Side-chain chemistry of a nanobody against a DUF7793 protein

A binder at this site must cover nonpolar helical surface while accommodating the polar and charged groups around it. The target is a DUF7793 domain-containing protein from Catalimonadaceae, and the binder is a nanobody. Nothing here rests on measurement; every structure and outcome is predicted.

Target sequence: MNDLRLENDTVAFELKDGILYGRYKVEEVSLEIAKTATAFRHQLTGGQPTPAIADISAVKKIPKEAREFFSSGQAGEDLTALAVVISNPVTRTIGNFFLKFHAPKYPFQLFGNVQDATNWIKKIS

Starting nanobody: QLQLVESGGGLVQAGGSMRLSCAASRNIDLYTVGWHRQAPGKQRELVAKILVDLTEYADSVKGRFTISRDNTKNTVYLQMNSLKVEDTAVYYCAAQYGPRRIDYWGQGTQVTVSS

The predicted pose of the binder on its target:
Amino acid sequence: MNDLRLENDTVAFELKDGILYGRYKVEEVSLEIAKTATAFRHQLTGGQPTPAIADISAVKKIPKEAREFFSSGQAGEDLTALAVVISNPVTRTIGNFFLKFHAPKYPFQLFGNVQDATNWIKKIS
Amino acid sequence: QLQLVESGGGLVQAGGSMRLSCAASRNIDLYTVGWHRQAPGKQRELVAKILVDLTEYADSVKGRFTISRDNTKNTVYLQMNSLKVEDTAVYYCAAQYGPRRIDYWGQGTQVTVSS
Repeated sequence: MNDLRLENDTVAFELKDGILYGRYKVEEVSLEIAKTATAFRHQLTGGQPTPAIADISAVKKIPKEAREFFSSGQAGEDLTALAVVISNPVTRTIGNFFLKFHAPKYPFQLFGNVQDATNWIKKIS
Repeated sequence: QLQLVESGGGLVQAGGSMRLSCAASRNIDLYTVGWHRQAPGKQRELVAKILVDLTEYADSVKGRFTISRDNTKNTVYLQMNSLKVEDTAVYYCAAQYGPRRIDYWGQGTQVTVSS
């Protein structure tokens, strides 16, 4: 397995310059896909505290069980910050999720593009 | 504690097939799970590993062996086809959380391929 990149049909992850870049390639993030993303993150970061950028621009729906998993300690383990990129108009379901999402112990912010998310991560590091 | 129990080993003639199973005592969805083997007088070597749906194989087994998983049963399988005498070894299941070390090993199952 590649030490810097992991990709399957549903997600693509890359560790570059100490920042984990992730992109969801699906319109619905099921619990299985949420677990895949977490497993790929742990594999790439090796348990090291790491900030992440998650591009969810393709996503239209995150079901309840996936939302609960993302709020869990397991899904947030070793995250130092999370920037979420949404480059397209936000669906009602996605908007409602982020209005109620409270990151447990790390900075969290929404962005319209990856470059602004990257700049934010570098500023708070 | 994660416990791993291998099964399915035994004696098979060259050219035959065999399926090994590795049953985990609890959920392994986020683990990399692999099969390693150790022939007499040789070092233990990686045979195959799986993370979610991503697989990797040793060159010596590519095209003949297939690793798979059934997360509803917390079980990982190794399907071994076109077996050769040189595949004779003790096969160990291993699980790791992240890339740096193997955290858990099974006790192993003997595979013997006769000519």

Numbering runs sequentially along each chain, without an antibody scheme. At the start, the binder's CDR1 loop lies against the target helix around K35 and A39, CDR2 covers target F40 and the N-terminal segment, and CDR3 reaches target H42 and G46. Each candidate makes replacements in the running best, initially the starting nanobody, and only improvements are carried forward.

Q: What happens with L to T at position 51 and V to Y at position 52, both in CDR2?

A: This candidate is a far poorer predicted binder. Binder L51 rests on target M1, F40 and Q43, and binder V52 on target T36 and F40. The variant cannot be placed reliably. Lost nonpolar surface or added bulk could be responsible, but the replacements are not separated.

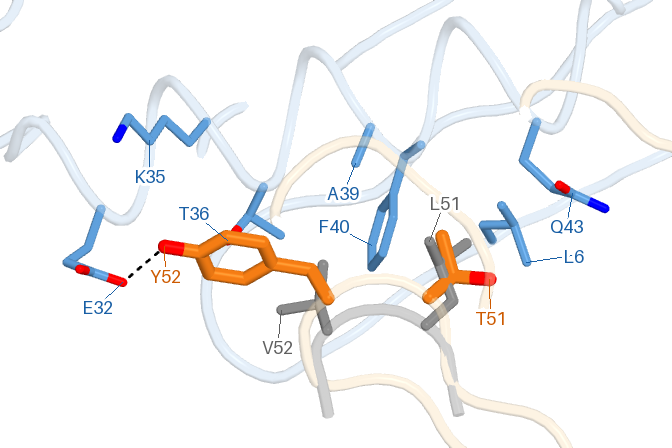
L to T at position 51 and V to Y at position 52, with old side chains gray, new ones orange, and target residues including T36, F40 and Q43 blue. Dashes in these pictures mark polar contacts in a single prediction; the text goes by what most predictions agree on, which may be fewer bonds.

Q: How does L to T at position 30, in CDR1, fare?

A: It scores far below the running best. The leucine nestles against target K35, T38, A39 and Q74, while threonine yields no dependable binding geometry. A shorter, more polar side chain probably covers this patch poorly.

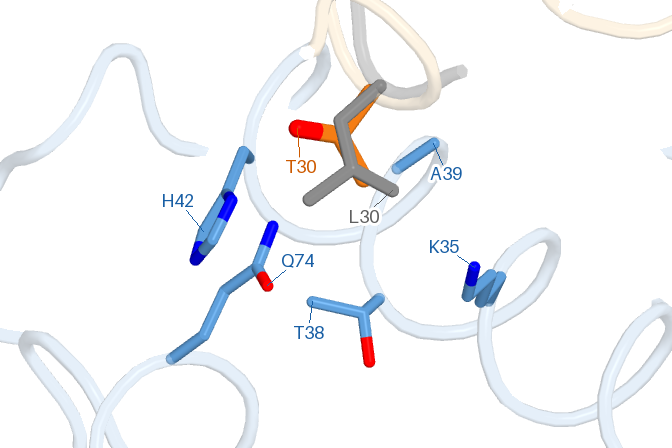
L to T at position 30, near target K35, A39 and Q74.

Q: What about L to D at position 51?

A: It is predicted to be severely damaging. The new contacts are uncertain, but a carboxylate in leucine's place would probably shed water beside target M1 and F40 without finding a compensating charge.

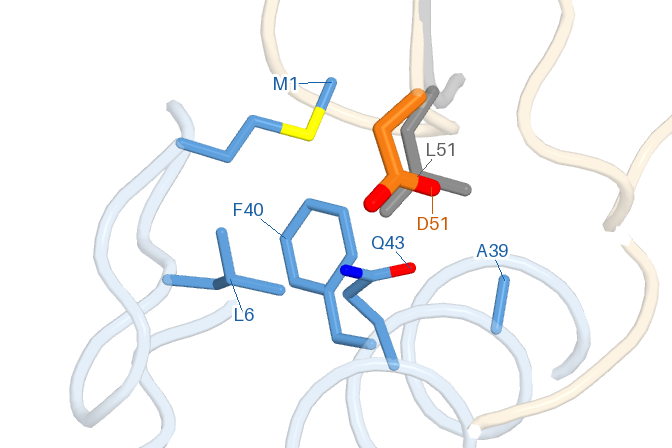
L to D at position 51, laid onto the earlier pose beside target M1, F40 and Q43.

Q: What follows from L to V at position 51 with P to S at position 99, in CDR3?

A: The pair is predicted to destabilize the complex greatly, and no reliable arrangement emerges. Valine shortens the side chain facing target F40, while serine removes a rigid proline lying against target Q43 and G46. Either could matter.

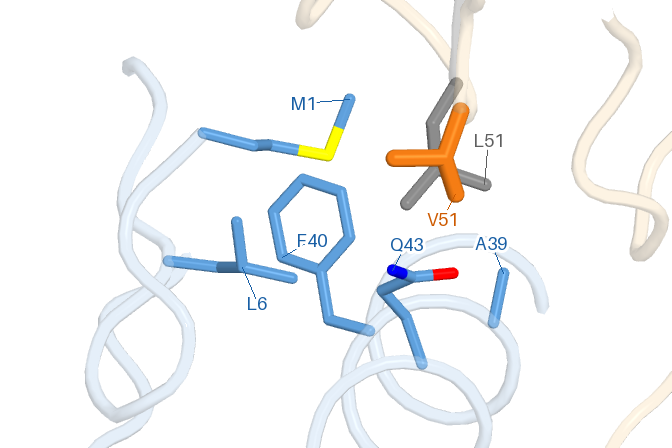
L to V at position 51, near target M1, F40 and Q43.

Q: How does L to F at position 54, in CDR2, compare?

A: The candidate scores far below the running best. Leucine fits against target L6 and F40. Phenylalanine is also hydrophobic, so its larger, flat ring may be the difficulty, though the model is too uncertain to show a clash.

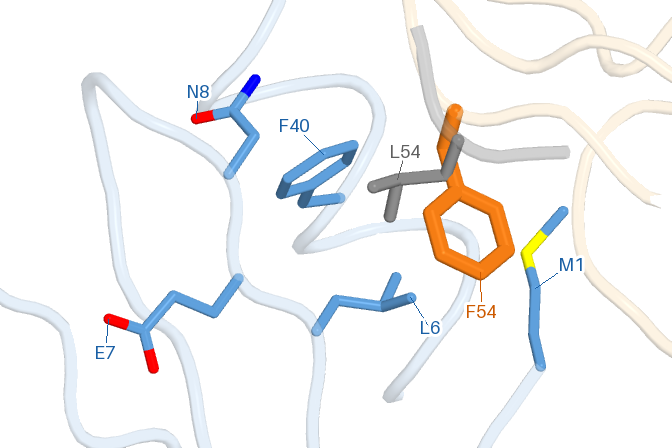
L to F at position 54, near target L6, N8 and F40.

Q: What does L to V at position 30 do?

A: It gives a poorer predicted binder, though the drop is smaller than with threonine. Its placement is unresolved. Valine stays nonpolar but may lack leucine's reach toward target A39 and Q74.

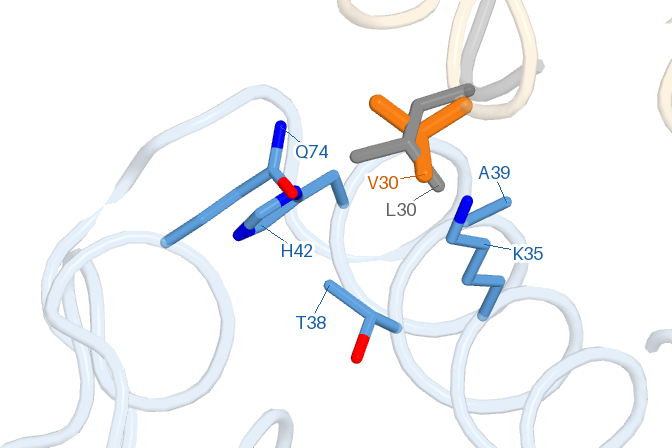
L to V at position 30, near target K35, A39 and Q74.

Q: And D to Y at position 29, in CDR1?

A: This replacement is predicted to be damaging. Binder D29 forms a salt bridge with target K35, which neutral tyrosine cannot reproduce. That loss is a plausible cause, although the variant's own contacts are uncertain.

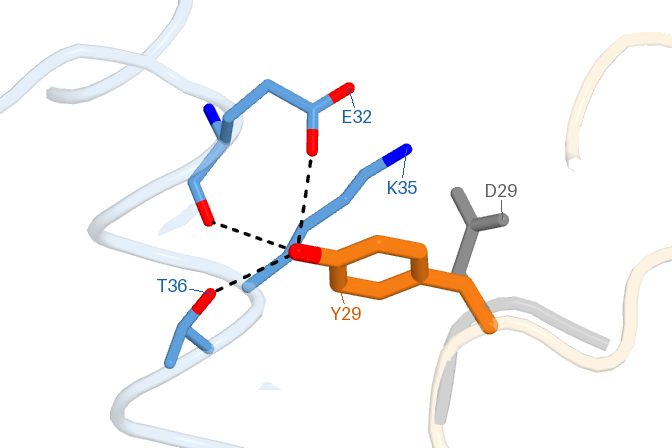
D to Y at position 29, near target E32, K35 and T36.

Q: What is the effect of L to I at position 30?

A: It scores far below the running best, still the starting nanobody, and has no trustworthy docking arrangement. Isoleucine matches leucine in size but, like threonine and valine, branches next to the backbone. This suggests that the surface around target A39 selects for shape as well as hydrophobicity.

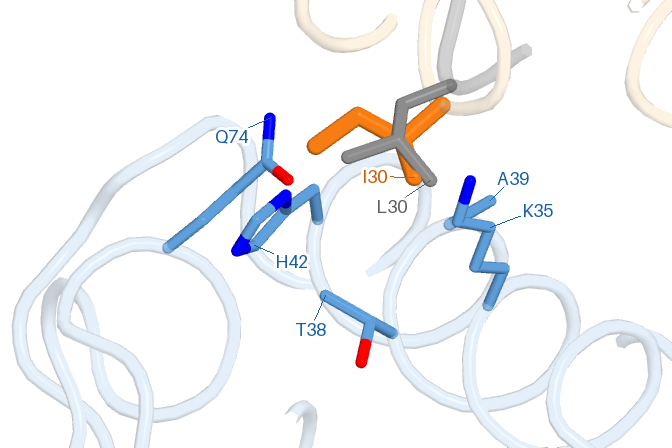
L to I at position 30, near target K35, A39 and Q74.

Q: What comes of T to I at position 55, in CDR2, with I to L at position 102, in CDR3?

A: This is a far better predicted binder and becomes the running best. Neither position touches the target steadily, before or after. Elsewhere, binder R101 gains salt bridges with target E77 and D78, while binder L30 loses contact with target T38. The replacements may act indirectly by adjusting the loops, and neither can be credited alone.

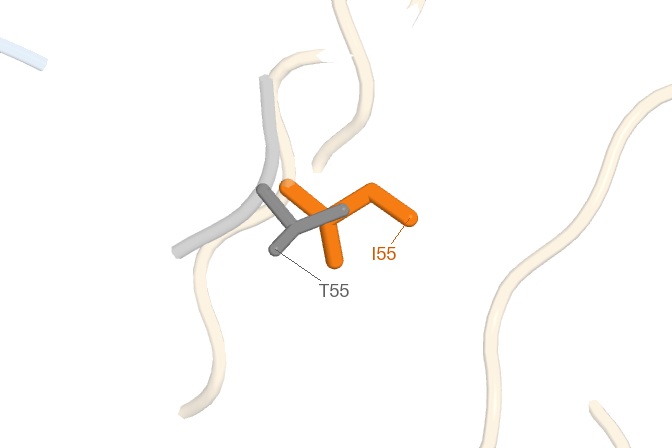
T to I at position 55, with no target residue close enough to draw.

Q: How does D to E at position 53, in CDR2, fare?

A: It is predicted to destabilize the complex greatly. Aspartate sits against target N8 and hydrogen-bonds to it, whereas glutamate leaves the binding geometry uncertain. Since the charge is unchanged, the extra length probably spoils a close polar fit.

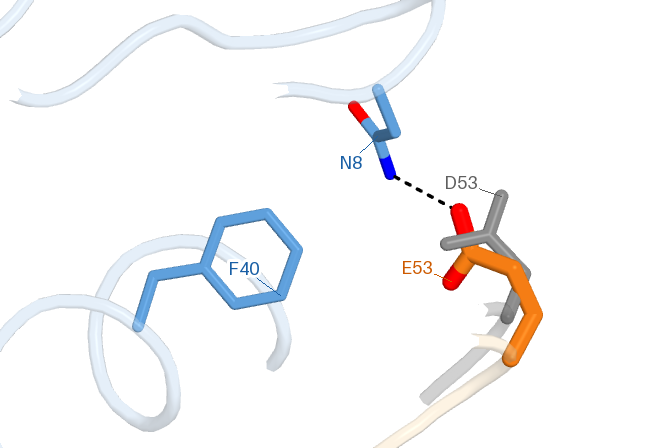
D to E at position 53, near target N8 and F40.

Q: What happens with Y to H at position 97, in CDR3?

A: The result is a far poorer predicted binder. Tyrosine lies against target H42, and histidine both keeps that contact and hydrogen-bonds to it. These contacts do not explain the drop, a reminder that a hydrogen bond does not guarantee improvement.

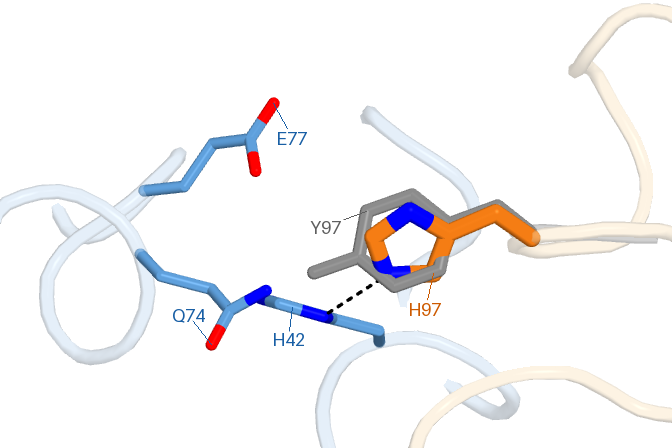
Y to H at position 97, near target H42, Q74 and E77.

Q: What about K to I at position 49, in CDR2?

A: It is predicted to be tolerated, scoring about level with the running best, and is not carried forward. Lysine leans on target M1, which isoleucine only grazes. Binder L54 picks up contact with that methionine, perhaps compensating.

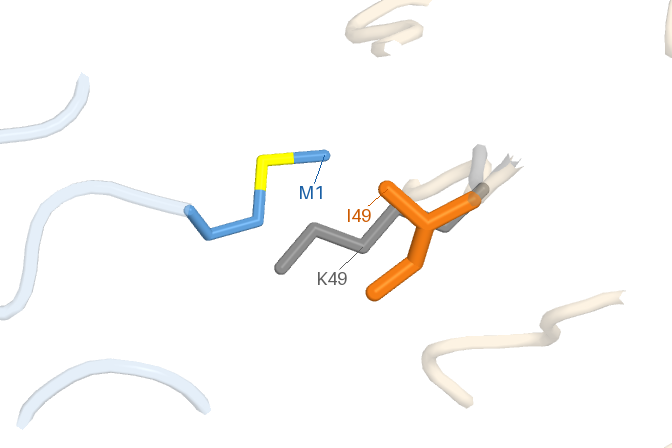
K to I at position 49, near target M1.

Q: How do P to Q at position 99 and R to S at position 100 act together in CDR3?

A: They are predicted to be severely damaging. Glutamine keeps proline's contact with target Q43 but loses G46, and serine gives up arginine's contact with target Q48. Reduced packing and a looser loop are both plausible causes, with each replacement's share unknown.

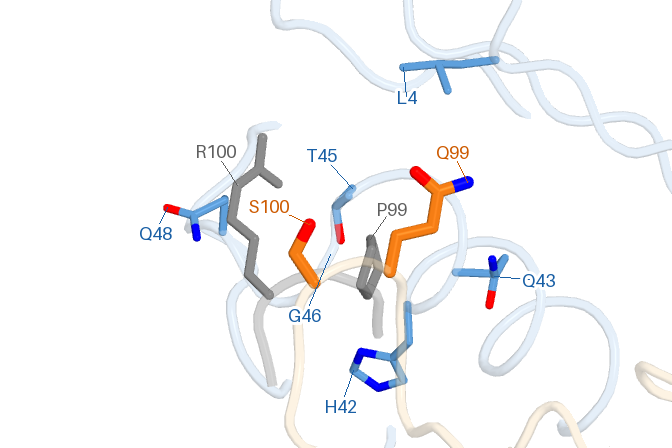
P to Q at position 99 and R to S at position 100, near target Q43, G46 and Q48.

Q: What results from L to Y at position 30 with R to K at position 100?

A: The candidate scores far below the running best. Tyrosine retains target K35 and A39 but trades Q74 for T36. Lysine leaves target Q48 and merely brushes D78. The salt bridges from binder D29 to target K35 and binder R101 to target D78 also disappear, suggesting that the pair disturbs its neighbours.

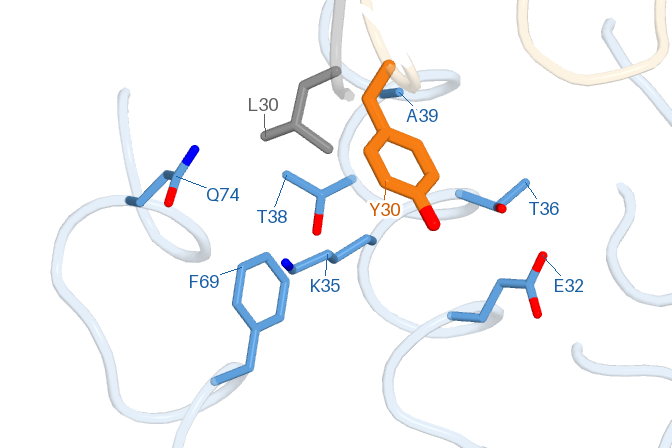
L to Y at position 30, near target K35, T36, A39 and Q74.

Q: What does L to G at position 54 do?

A: It makes a far poorer predicted binder, with no settled placement. Glycine removes the side chain covering target L6 and F40. Taken with the phenylalanine result, this suggests a space suited to an intermediate-sized hydrophobic group.

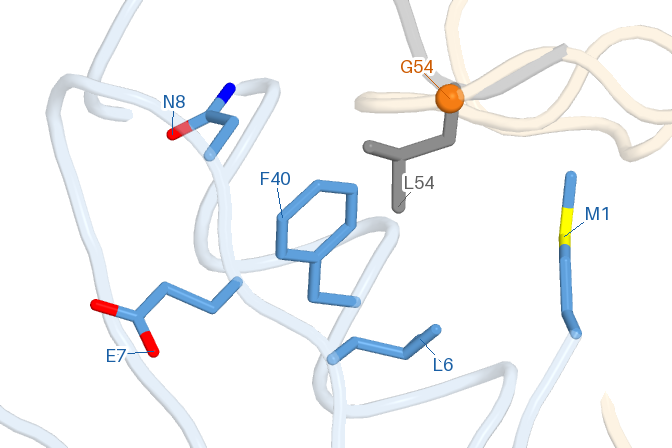
L to G at position 54, laid onto the earlier pose beside target L6 and F40.

Q: How does R to G at position 101, in CDR3, compare?

A: It is predicted to destabilize the complex. Arginine rests on target G47 and forms salt bridges with E77 and D78, while glycine makes no lasting contact. This supports a role for positive charge at that acidic patch, though added flexibility may also contribute.

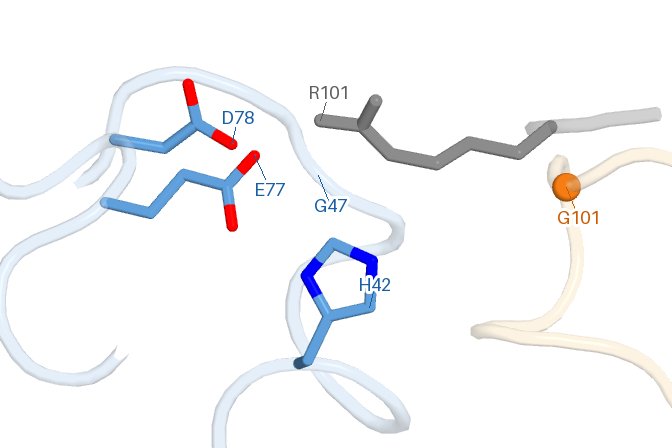
R to G at position 101, near target G47, E77 and D78.

Q: And Q to T at position 96, in CDR3?

A: This replacement is predicted to be advantageous and joins the running best. Glutamine has no persistent target contact, and threonine only skims target Q43. Binder P99, however, gains packing against target T45, so the benefit may come from how the loop sits.

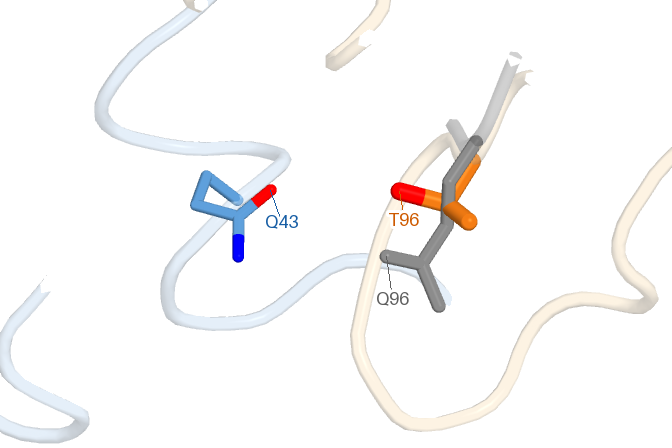
Q to T at position 96, near target Q43.

Q: What follows from T to S at position 96 with R to Q at position 101?

A: The pair scores far below the running best. Serine loses the light touch on target Q43, and glutamine exchanges arginine's salt bridges for a hydrogen bond to the target G46 backbone. Binder P99 shifts from target L44 and T45 to Q43, binder L51 loses target A39, and binder R100 gains a hydrogen bond to the target T45 backbone. The new bonds apparently cannot offset the lost charge pairing and packing, though neither replacement is isolated.

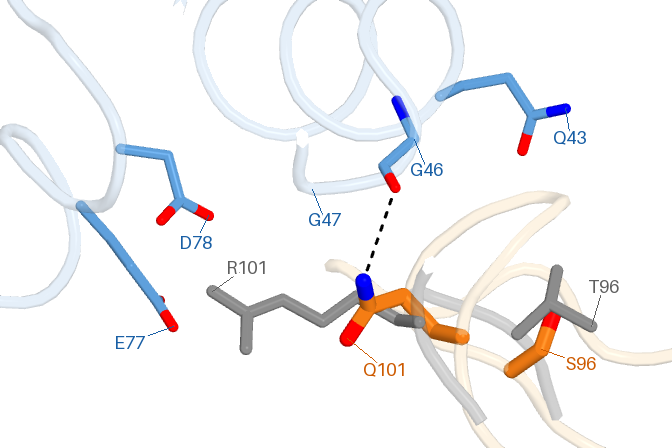
T to S at position 96 and R to Q at position 101, near target Q43, G46, E77 and D78.

The overall best design carries T to I at position 55, Q to T at position 96 and I to L at position 102. It is a far better predicted binder than the start, with a confidently modelled interface.

Final nanobody: QLQLVESGGGLVQAGGSMRLSCAASRNIDLYTVGWHRQAPGKQRELVAKILVDLIEYADSVKGRFTISRDNTKNTVYLQMNSLKVEDTAVYYCAATYGPRRLDYWGQGTQVTVSS

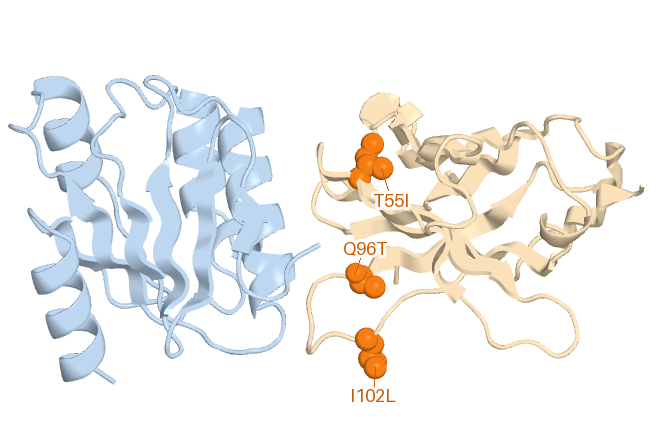
The whole final complex, with the target pale blue, the binder pale orange, and side chains that differ from the start as orange spheres.

The predictions favor a closely fitted aliphatic centre: binder L30 against target K35, A39 and Q74, and binder L51, V52 and L54 around target F40. Around that centre they favor aspartate at 29 for target K35, aspartate at 53 for target N8, tyrosine at 97 against target H42, and arginine at 101 for target E77 and D78. Support for binder V52, P99 and R100 comes only from contacts and paired replacements, while position 49 accepts either lysine or isoleucine.

They also favor threonine at 96 and the pairing of I55 with L102, which hardly meet the target and may help position the binder's loops. They disfavor branching next to the backbone at 30, negative charge at 51, a longer acid at 53, glycine or phenylalanine at 54, histidine at 97, and loss of charge at 29 or 101.